The target is a DUF4288 domain-containing protein from Bacillales.

Target sequence: MRWEEVREQFPNEWIVCEALKSRSEEGYWLVDEVAVIDRFDDSAVAMKRYYELHREQPYREYGFFHTSREKLELREKWAGVRGPR

Starting antibody Fv, numbered sequentially along each chain: VH: QVELVQSGAEVKKPGESLKISCKGSGYSITDDIIGWVRQAPGKGLEWMGIIFPEGGDTRYSPSFQGQVTISADKSISTAYLQWSSLKASDTAMYYCARGPLYRGGGAFNYWGQGTLVTVSS VL: DIALTQPASVSGSPGQSITISCTGTSSDVIDYDYISWYQQHPGKAPKLMIYEVSKRPSGVSNRFSGSKSGNTASLTISGLQAEDEADYYCSSLGLWEVGWVFGGGTKLTVL

A model of the two together, with the target as the first chain:
Amino acid sequence: MRWEEVREQFPNEWIVCEALKSRSEEGYWLVDEVAVIDRFDDSAVAMKRYYELHREQPYREYGFFHTSREKLELREKWAGVRGPR
Amino acid sequence: QVELVQSGAEVKKPGESLKISCKGSGYSITDDIIGWVRQAPGKGLEWMGIIFPEGGDTRYSPSFQGQVTISADKSISTAYLQWSSLKASDTAMYYCARGPLYRGGGAFNYWGQGTLVTVSS
Amino acid sequence: DIALTQPASVSGSPGQSITISCTGTSSDVIDYDYISWYQQHPGKAPKLMIYEVSKRPSGVSNRFSGSKSGNTASLTISGLQAEDEADYYCSSLGLWEVGWVFGGGTKLTVL
Repeated sequence: MRWEEVREQFPNEWIVCEALKSRSEEGYWLVDEVAVIDRFDDSAVAMKRYYELHREQPYREYGFFHTSREKLELREKWAGVRGPR
Repeated sequence: QVELVQSGAEVKKPGESLKISCKGSGYSITDDIIGWVRQAPGKGLEWMGIIFPEGGDTRYSPSFQGQVTISADKSISTAYLQWSSLKASDTAMYYCARGPLYRGGGAFNYWGQGTLVTVSS
Repeated sequence: DIALTQPASVSGSPGQSITISCTGTSSDVIDYDYISWYQQHPGKAPKLMIYEVSKRPSGVSNRFSGSKSGNTASLTISGLQAEDEADYYCSSLGLWEVGWVFGGGTKLTVL
């Protein structure tokens, strides 16, 4: 789903997802499309779920984001080394 | 460059209230988790709690639950730590720290300069 | 009873390598894949040196390295320099509820 569509369908929720279309540009991770894995109204539960997924499959492009976020344009201040190669 | 700028040092008496601030510079605080860390004089670092500014949720260490209030004002990129009634044992350095919501491994990559709070009778 | 145990102090001479240990006291609550290390000079804020066990942020010298074995993480500093004299803290994310634990800190002295 495009992030815009996720926001319309699931307003005011934490989305645990995998990036399907994304790129790294000059210290930004730009995510256009995601696969929704889980949805929560609690940020800590979403964060815990993300870390469980990341620990099992650290090479996959998981994230957790609140749908109040208009765009997924995310700074990679230290993580630029670990782009999705 | 990203900076976290904290409010200035405070000298208070037991029973007084206090609210200290942590302002993000160079970007919005809604991009990350904002944590508060205490360091008593000559002691180690203690995690107090966090806020998720985007969702507004807070989580507290069991040692600080009910002792302080963490809040944020997204419109001015500022997080707060607040006491309703200070104790002498609240004398410490207080840091705010920022960590990314993802790919950051649960680490705090940027720290404020600290706010020294002295509570004495 | 969640704790990360560090030695109170370690020392080394310039040019040597030293290792600081960080051992969890409750393996069912500490996420040992998400250990981080912080350096703190006197009167300064902590600085992140290592995250996710062994990753270095941009701008951190490759003299600093991290590893883990079981419930023990290690920070190794090679080619010790006078400016490495500081307090070092490990930290981890908790598994049961979202939360952080800091170790008690280790004072590194460069002799």

Every structure and effect described here comes from computational prediction, not from measurement.

## Heavy-chain G106L

Heavy-chain Gly106, in CDR-H3, hydrogen-bonds to target Tyr51 through its backbone. Here G106L is examined, and predicted binding is essentially unaffected. The leucine lies against target Tyr50 and Tyr51, so the added hydrophobic contact may simply offset the lost hydrogen bond. The starting design remains the running best.

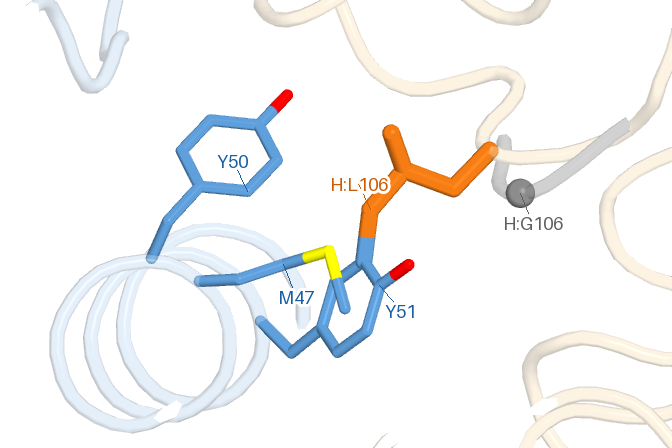
Heavy-chain G106L beside target Met47, Tyr50 and Tyr51, with the old residue gray, the new one orange and the target's residues blue. The close-ups each come from a single predicted structure, whose polar contacts are dashed; a bond that most other predictions lack is treated as absent in the text.

## Heavy-chain A107P

Heavy-chain Ala107, next along the loop, only grazes target Trp78. With A107P in place, the antibody is predicted to bind about as before. Proline makes no lasting target contact, which suggests that this side chain contributes little directly.

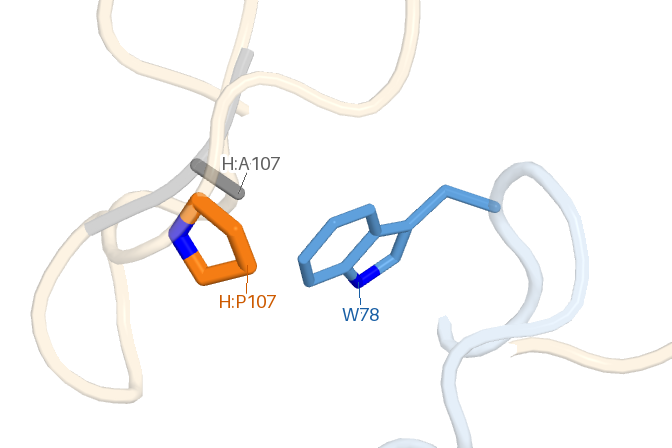
Heavy-chain A107P with target Trp78.

## Heavy-chain G106E

G106E puts a negative charge at heavy-chain Gly106, the backbone partner of target Tyr51. The predicted affinity roughly equals that of the running best. Glutamate rests against target Tyr51, while a backbone hydrogen bond to target Tyr50 shifts from heavy-chain Arg103 to Gly104. Since both leucine and glutamate are tolerated, this position appears to have room without rewarding either chemistry.

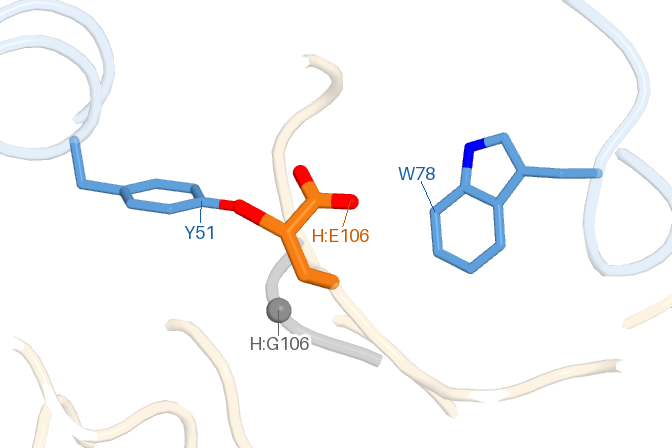
Heavy-chain G106E with target Tyr51 and Trp78.

## Heavy-chain L101I

Heavy-chain Leu101, in CDR-H3, sits against target Phe64. L101I moves the side-chain branch closer to the backbone and leaves predicted binding much the same. Isoleucine touches target Phe64 and Phe65 and forms a backbone-to-backbone hydrogen bond with Phe64. Heavy-chain Arg98 also approaches target Lys77, and repulsion between these positive charges may cancel any benefit.

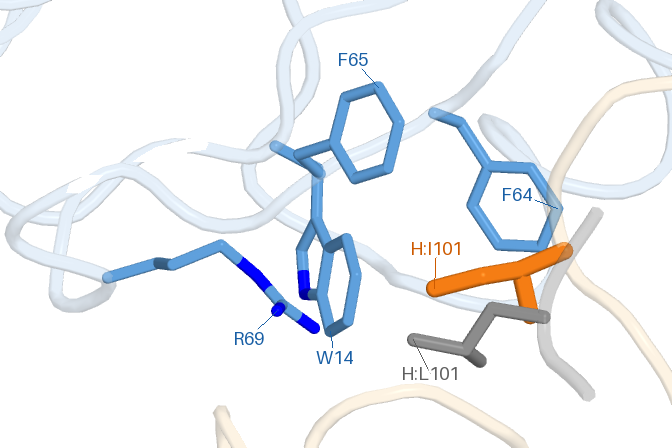
Heavy-chain L101I with target Trp14, Phe64, Phe65 and Arg69.

## Heavy-chain N109Y

Heavy-chain Asn109, near the end of CDR-H3, contacts target Trp78. Once N109Y supplies an aromatic ring, the modelled antibody binds as before. Tyrosine keeps the contact and extends to target Ala79, but this extra surface apparently adds little.

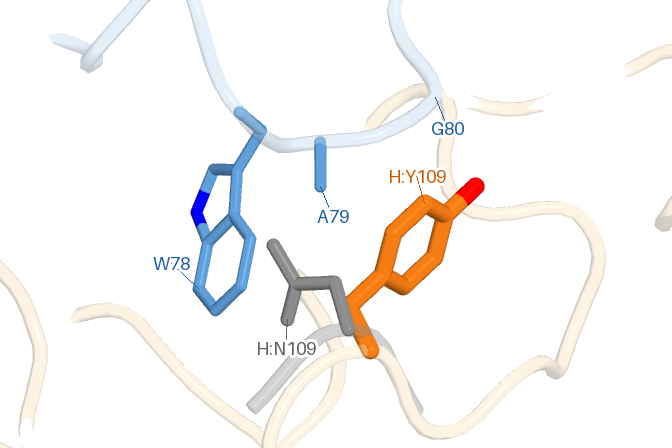
Heavy-chain N109Y with target Trp78, Ala79 and Gly80.

## Heavy-chain Y102T and light-chain Y34L

This mutant replaces two tyrosines. Heavy-chain Tyr102, in CDR-H3, nestles among target Trp29, Tyr50, Phe65 and Leu74. Light-chain Tyr34, in CDR-L1, leans on target Tyr51 and hydrogen-bonds to target His54. The predicted affinity conferred by Y102T with Y34L trails that of the running best, so neither is kept.

The mutant cannot be placed reliably on the target, leaving its contacts unknown. Threonine is plausibly too small and polar to replace a ring in such hydrophobic surroundings, but the loss cannot be assigned to either substitution alone.

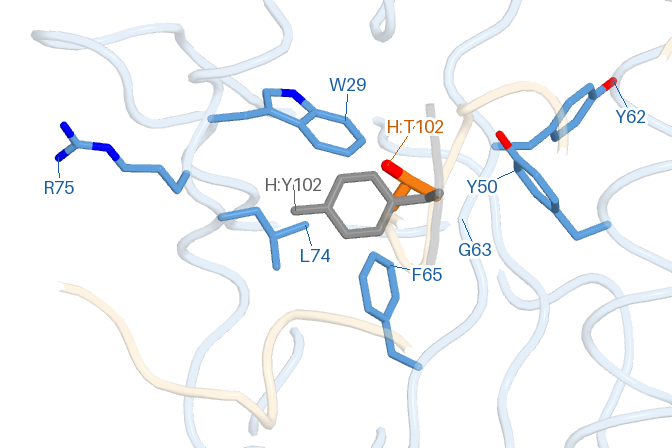
Heavy-chain Y102T with target Trp29, Tyr50, Phe65, Leu74 and nearby residues.

## Light-chain Y51M

Light-chain Tyr51 is a framework residue that touches target Trp78. Here Y51M is examined, and computed binding is largely unaffected. The flexible methionine meets target Val81 instead, perhaps trading one hydrophobic contact for another of similar value.

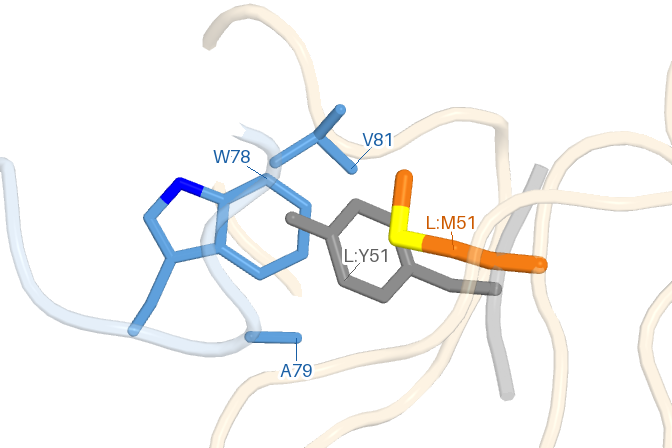
Light-chain Y51M with target Trp78, Ala79 and Val81.

## Heavy-chain L101F

L101F places a ring where heavy-chain Leu101 meets target Phe64. With this substitution, the antibody is expected to bind about as tightly as before. Phenylalanine contacts the same target residue and gains no other partner, so bulk and aromatic character alone seem to offer no advantage.

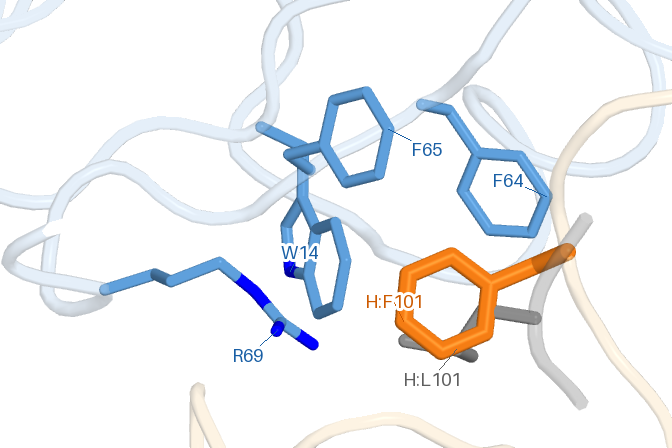
Heavy-chain L101F with target Trp14, Phe64, Phe65 and Arg69.

## Light-chain D33N and Y34D

In CDR-L1, light-chain Asp33 lies against target Arg55, and light-chain Tyr34 engages target Tyr51 and His54. D33N with Y34D moves the negative charge along by one position and removes the ring. Predicted affinity falls below that of the running best, and the pair is dropped.

The predicted binding arrangement is too uncertain to supply new contacts. A misplaced charge, a weaker attraction to target Arg55 or lost aromatic packing could each contribute.

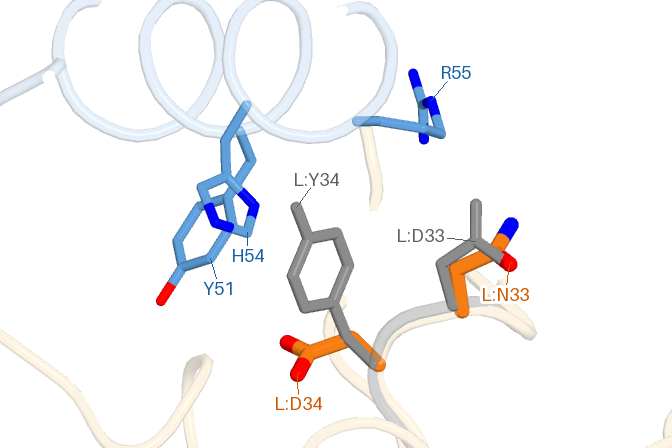
Light-chain D33N and Y34D, overlaid on the earlier design's pose, with target Tyr51, His54 and Arg55.

## Light-chain D31Q

Light-chain Asp31, also in CDR-L1, forms a salt bridge with target Arg55. D31Q removes its charge, and predicted binding is about unchanged. Glutamine finds no consistent partner on the target. The bridge therefore looks dispensable, as ion pairs often are when water competes for both charges.

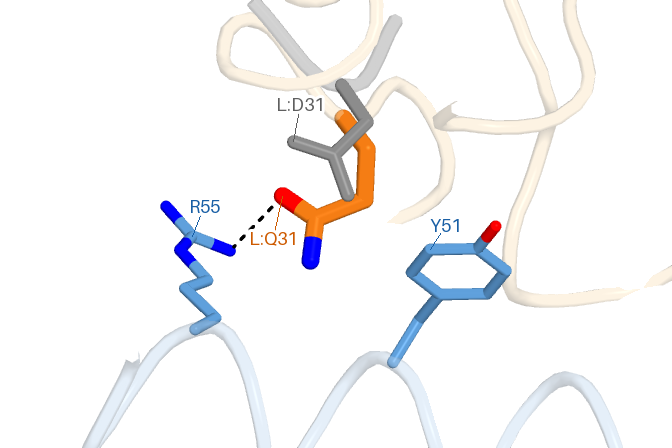
Light-chain D31Q with target Tyr51 and Arg55.

## Heavy-chain G55A and light-chain Y34G

Heavy-chain Gly55, in CDR-H2, brushes target Trp14 and His66, while light-chain Tyr34 contacts target Tyr51 and His54. Once G55A and Y34G are introduced, the antibody is predicted to bind as before.

Alanine settles against target Trp14 and His66. The new glycine has no stable contact, and light-chain Asp33 stops packing against target Arg55. A gain may be masking a loss, or both substitutions may matter little. Either way, light-chain Tyr34 is not essential in this mutant, which cautions against blaming the earlier declines on its removal alone.

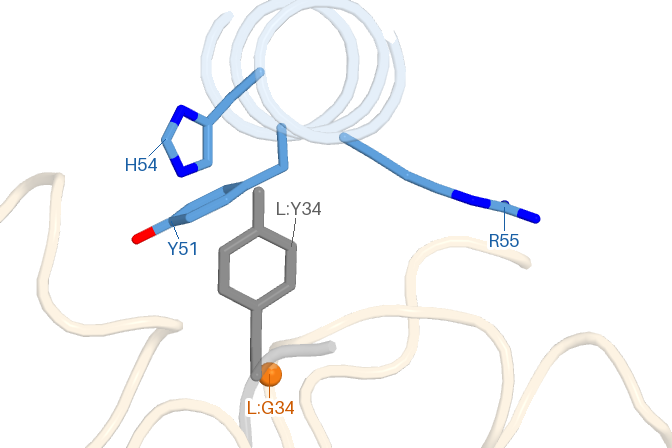
Light-chain Y34G with target Tyr51, His54 and Arg55.

## Heavy-chain L101A

L101A trims heavy-chain Leu101, the partner of target Phe64, to a methyl side chain. The computed affinity about matches that of the running best. Alanine hardly reaches target Phe64, but heavy-chain Tyr102 gains a main-chain hydrogen bond to that residue while losing touch with target Trp29. The loop may be compensating, or leucine may contribute little in the first place.

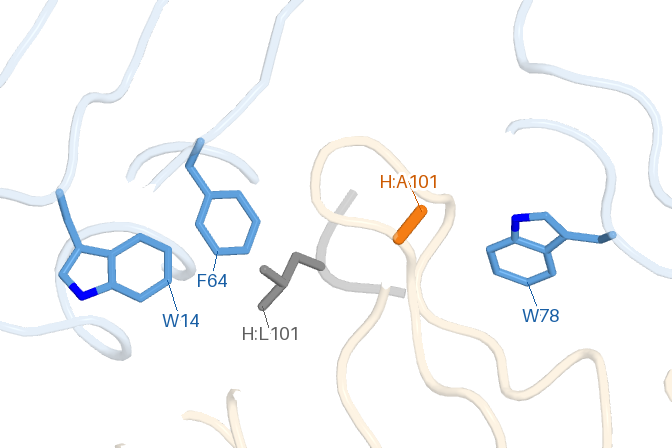
Heavy-chain L101A with target Trp14, Phe64 and Trp78.

## Heavy-chain Y110F

Heavy-chain Tyr110 closes CDR-H3 and rests against target Lys77. Here Y110F removes its hydroxyl, with no clear effect on predicted binding. Phenylalanine only skims target Lys77, while hydrogen bonds appear elsewhere, including one between light-chain Glu52 and target His54. The original contact seems either minor or easily compensated.

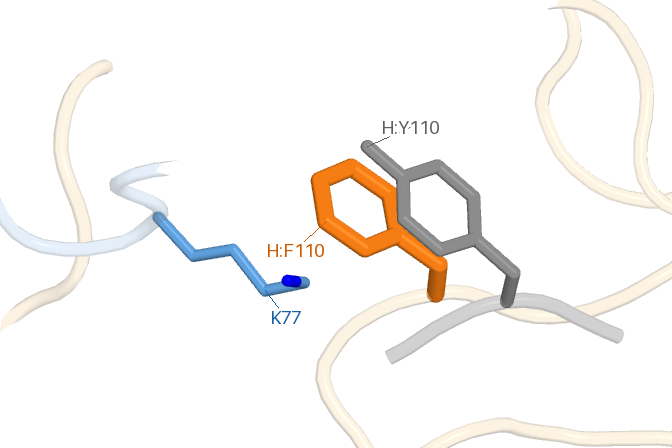
Heavy-chain Y110F with target Lys77.

## Heavy-chain G55L and G104L

Heavy-chain Gly55 makes marginal contact with target Trp14 and His66, as does heavy-chain Gly104, in CDR-H3, with target Trp78. Carrying both G55L and G104L, the modelled antibody binds much as before.

Each leucine makes fuller contact with those neighbours. However, heavy-chain Phe52, Glu54 and Tyr102 lose their packing against target Trp14, His66 and Trp29, respectively. The added bulk may displace about as much as it contributes. The starting design is still the running best.

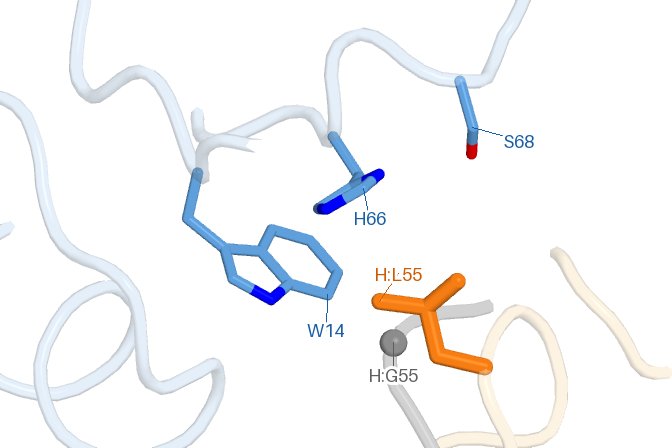
Heavy-chain G55L with target Trp14, His66 and Ser68.

## Heavy-chain L101M

L101M replaces heavy-chain Leu101, against target Phe64, with a longer, unbranched side chain. The predicted affinity exceeds that of the running best, and the substitution is carried forward.

Methionine spans target Trp14 and Phe64, and its backbone hydrogen-bonds to that of Phe64. Heavy-chain Gly104 also gains a backbone hydrogen bond to target Tyr50. Both bonds appear with L101I too, without benefit, so they are unlikely to explain the gain by themselves. The likelier cause is the reach to target Trp14, which leucine, isoleucine, phenylalanine and alanine all lack. Methionine may combine the length and flexibility needed to meet both rings.

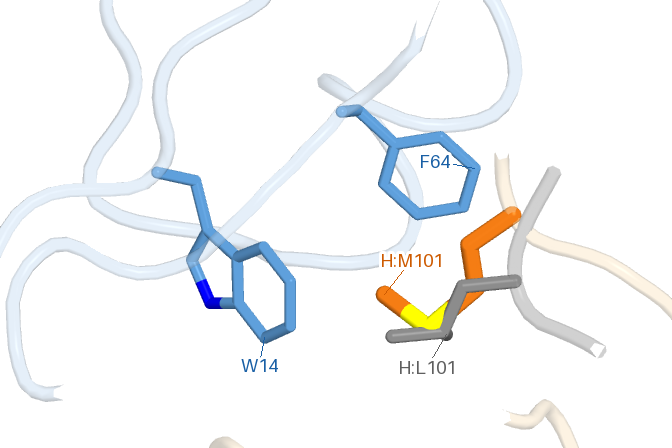
Heavy-chain L101M with target Trp14 and Phe64.

## Heavy-chain G99T and light-chain W96P

Heavy-chain Gly99, in CDR-H3, has no persistent target contact, and light-chain Trp96, in CDR-L3, only brushes target Lys48. Here G99T and W96P are examined on top of heavy-chain L101M. Predicted binding is greatly enhanced, and this mutant becomes the running best.

The proline backbone hydrogen-bonds to target Lys48, threonine lightly touches target Tyr51, and heavy-chain Pro100 loses its contact with target Trp78. These modest changes do not readily explain so large a gain. Replacing glycine and introducing proline both restrict backbone motion, so the loops may be held closer to their bound shapes. Neither substitution is tested alone, and the credit belongs to the pair.

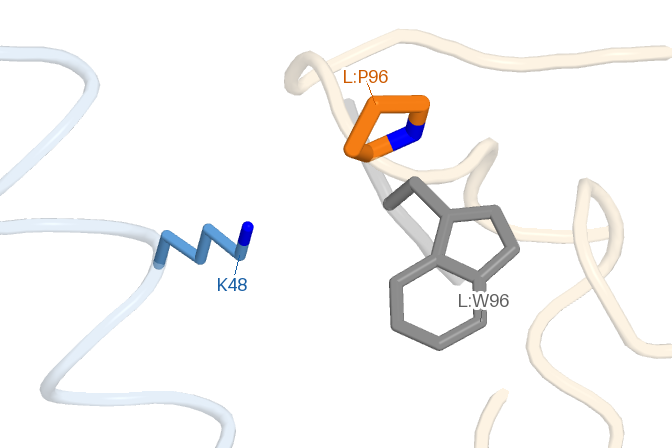
Light-chain W96P with target Lys48.

## Heavy-chain M101L and N109L

In the running best, heavy-chain Met101 contacts target Trp14, Phe64 and Phe65, while heavy-chain Asn109 just reaches target Lys77. Once M101L and N109L are introduced, the antibody is predicted to bind more loosely, so neither is kept.

Heavy-chain Leu109 lies against target Lys77 and Trp78. Heavy-chain Leu101 retains both phenylalanine contacts and the backbone hydrogen bond, but loses target Trp14. This fits the idea that methionine helps by reaching that tryptophan, although a cost from N109L cannot be excluded.

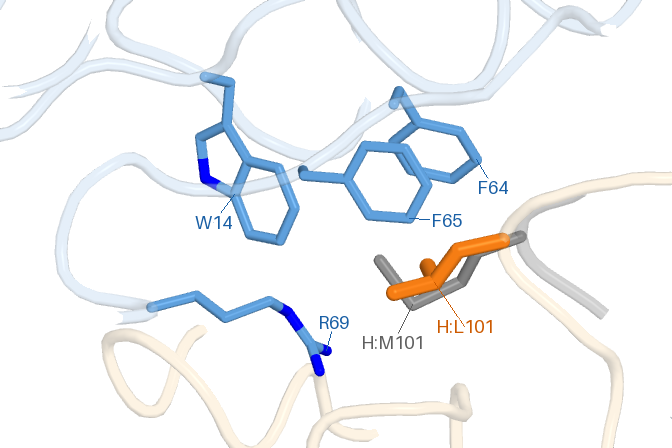
Heavy-chain M101L with target Trp14, Phe64, Phe65 and Arg69.

## What the target wants

The best design in the series carries heavy-chain G99T and L101M with light-chain W96P, and its predicted binding is far better than that of the start.

Final sequence: VH: QVELVQSGAEVKKPGESLKISCKGSGYSITDDIIGWVRQAPGKGLEWMGIIFPEGGDTRYSPSFQGQVTISADKSISTAYLQWSSLKASDTAMYYCARTPMYRGGGAFNYWGQGTLVTVSS VL: DIALTQPASVSGSPGQSITISCTGTSSDVIDYDYISWYQQHPGKAPKLMIYEVSKRPSGVSNRFSGSKSGNTASLTISGLQAEDEADYYCSSLGLPEVGWVFGGGTKLTVL

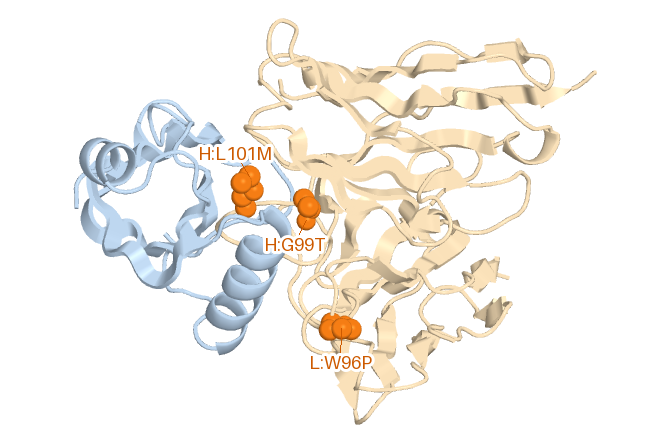
The whole final complex, with the target pale blue, the antibody pale orange and the side chains that differ from the start shown as orange spheres.

The predictions favor a CDR-H3 that fits the target's aromatic strand residues. The clearest preference is for methionine at heavy-chain position 101, reaching target Trp14 as well as Phe64 and Phe65. Beside it, the best design keeps an aromatic heavy-chain Tyr102 against target Trp29, Phe65 and Leu74, and a positive heavy-chain Arg103 paired with target Glu61 and Glu76. Heavy-chain Thr99 and light-chain Pro96 are strongly favored together, possibly for loop shape.

Around this core, hydrophobic heavy-chain Phe52 and light-chain Val98 and Trp100 cover target Met47. Acidic heavy-chain Asp31 and Glu54 pair with target Arg69, and heavy-chain Arg59 pairs with target Asp42. These positions, like heavy-chain Arg103, are never varied, so their value is inferred from modelled contacts alone. Light-chain Asp33 and Tyr34 supply an acid and a ring to the target helix bearing Tyr51, His54 and Arg55.

The predictions argue against combining heavy-chain Y102T with light-chain Y34L, light-chain D33N with Y34D, or heavy-chain M101L with N109L. They give no reward for simply adding bulk at heavy-chain positions 55, 104, 106 or 109. What they favor is a flexible hydrophobic side chain that reaches target Trp14, with the surrounding aromatic contacts and charge pairs preserved.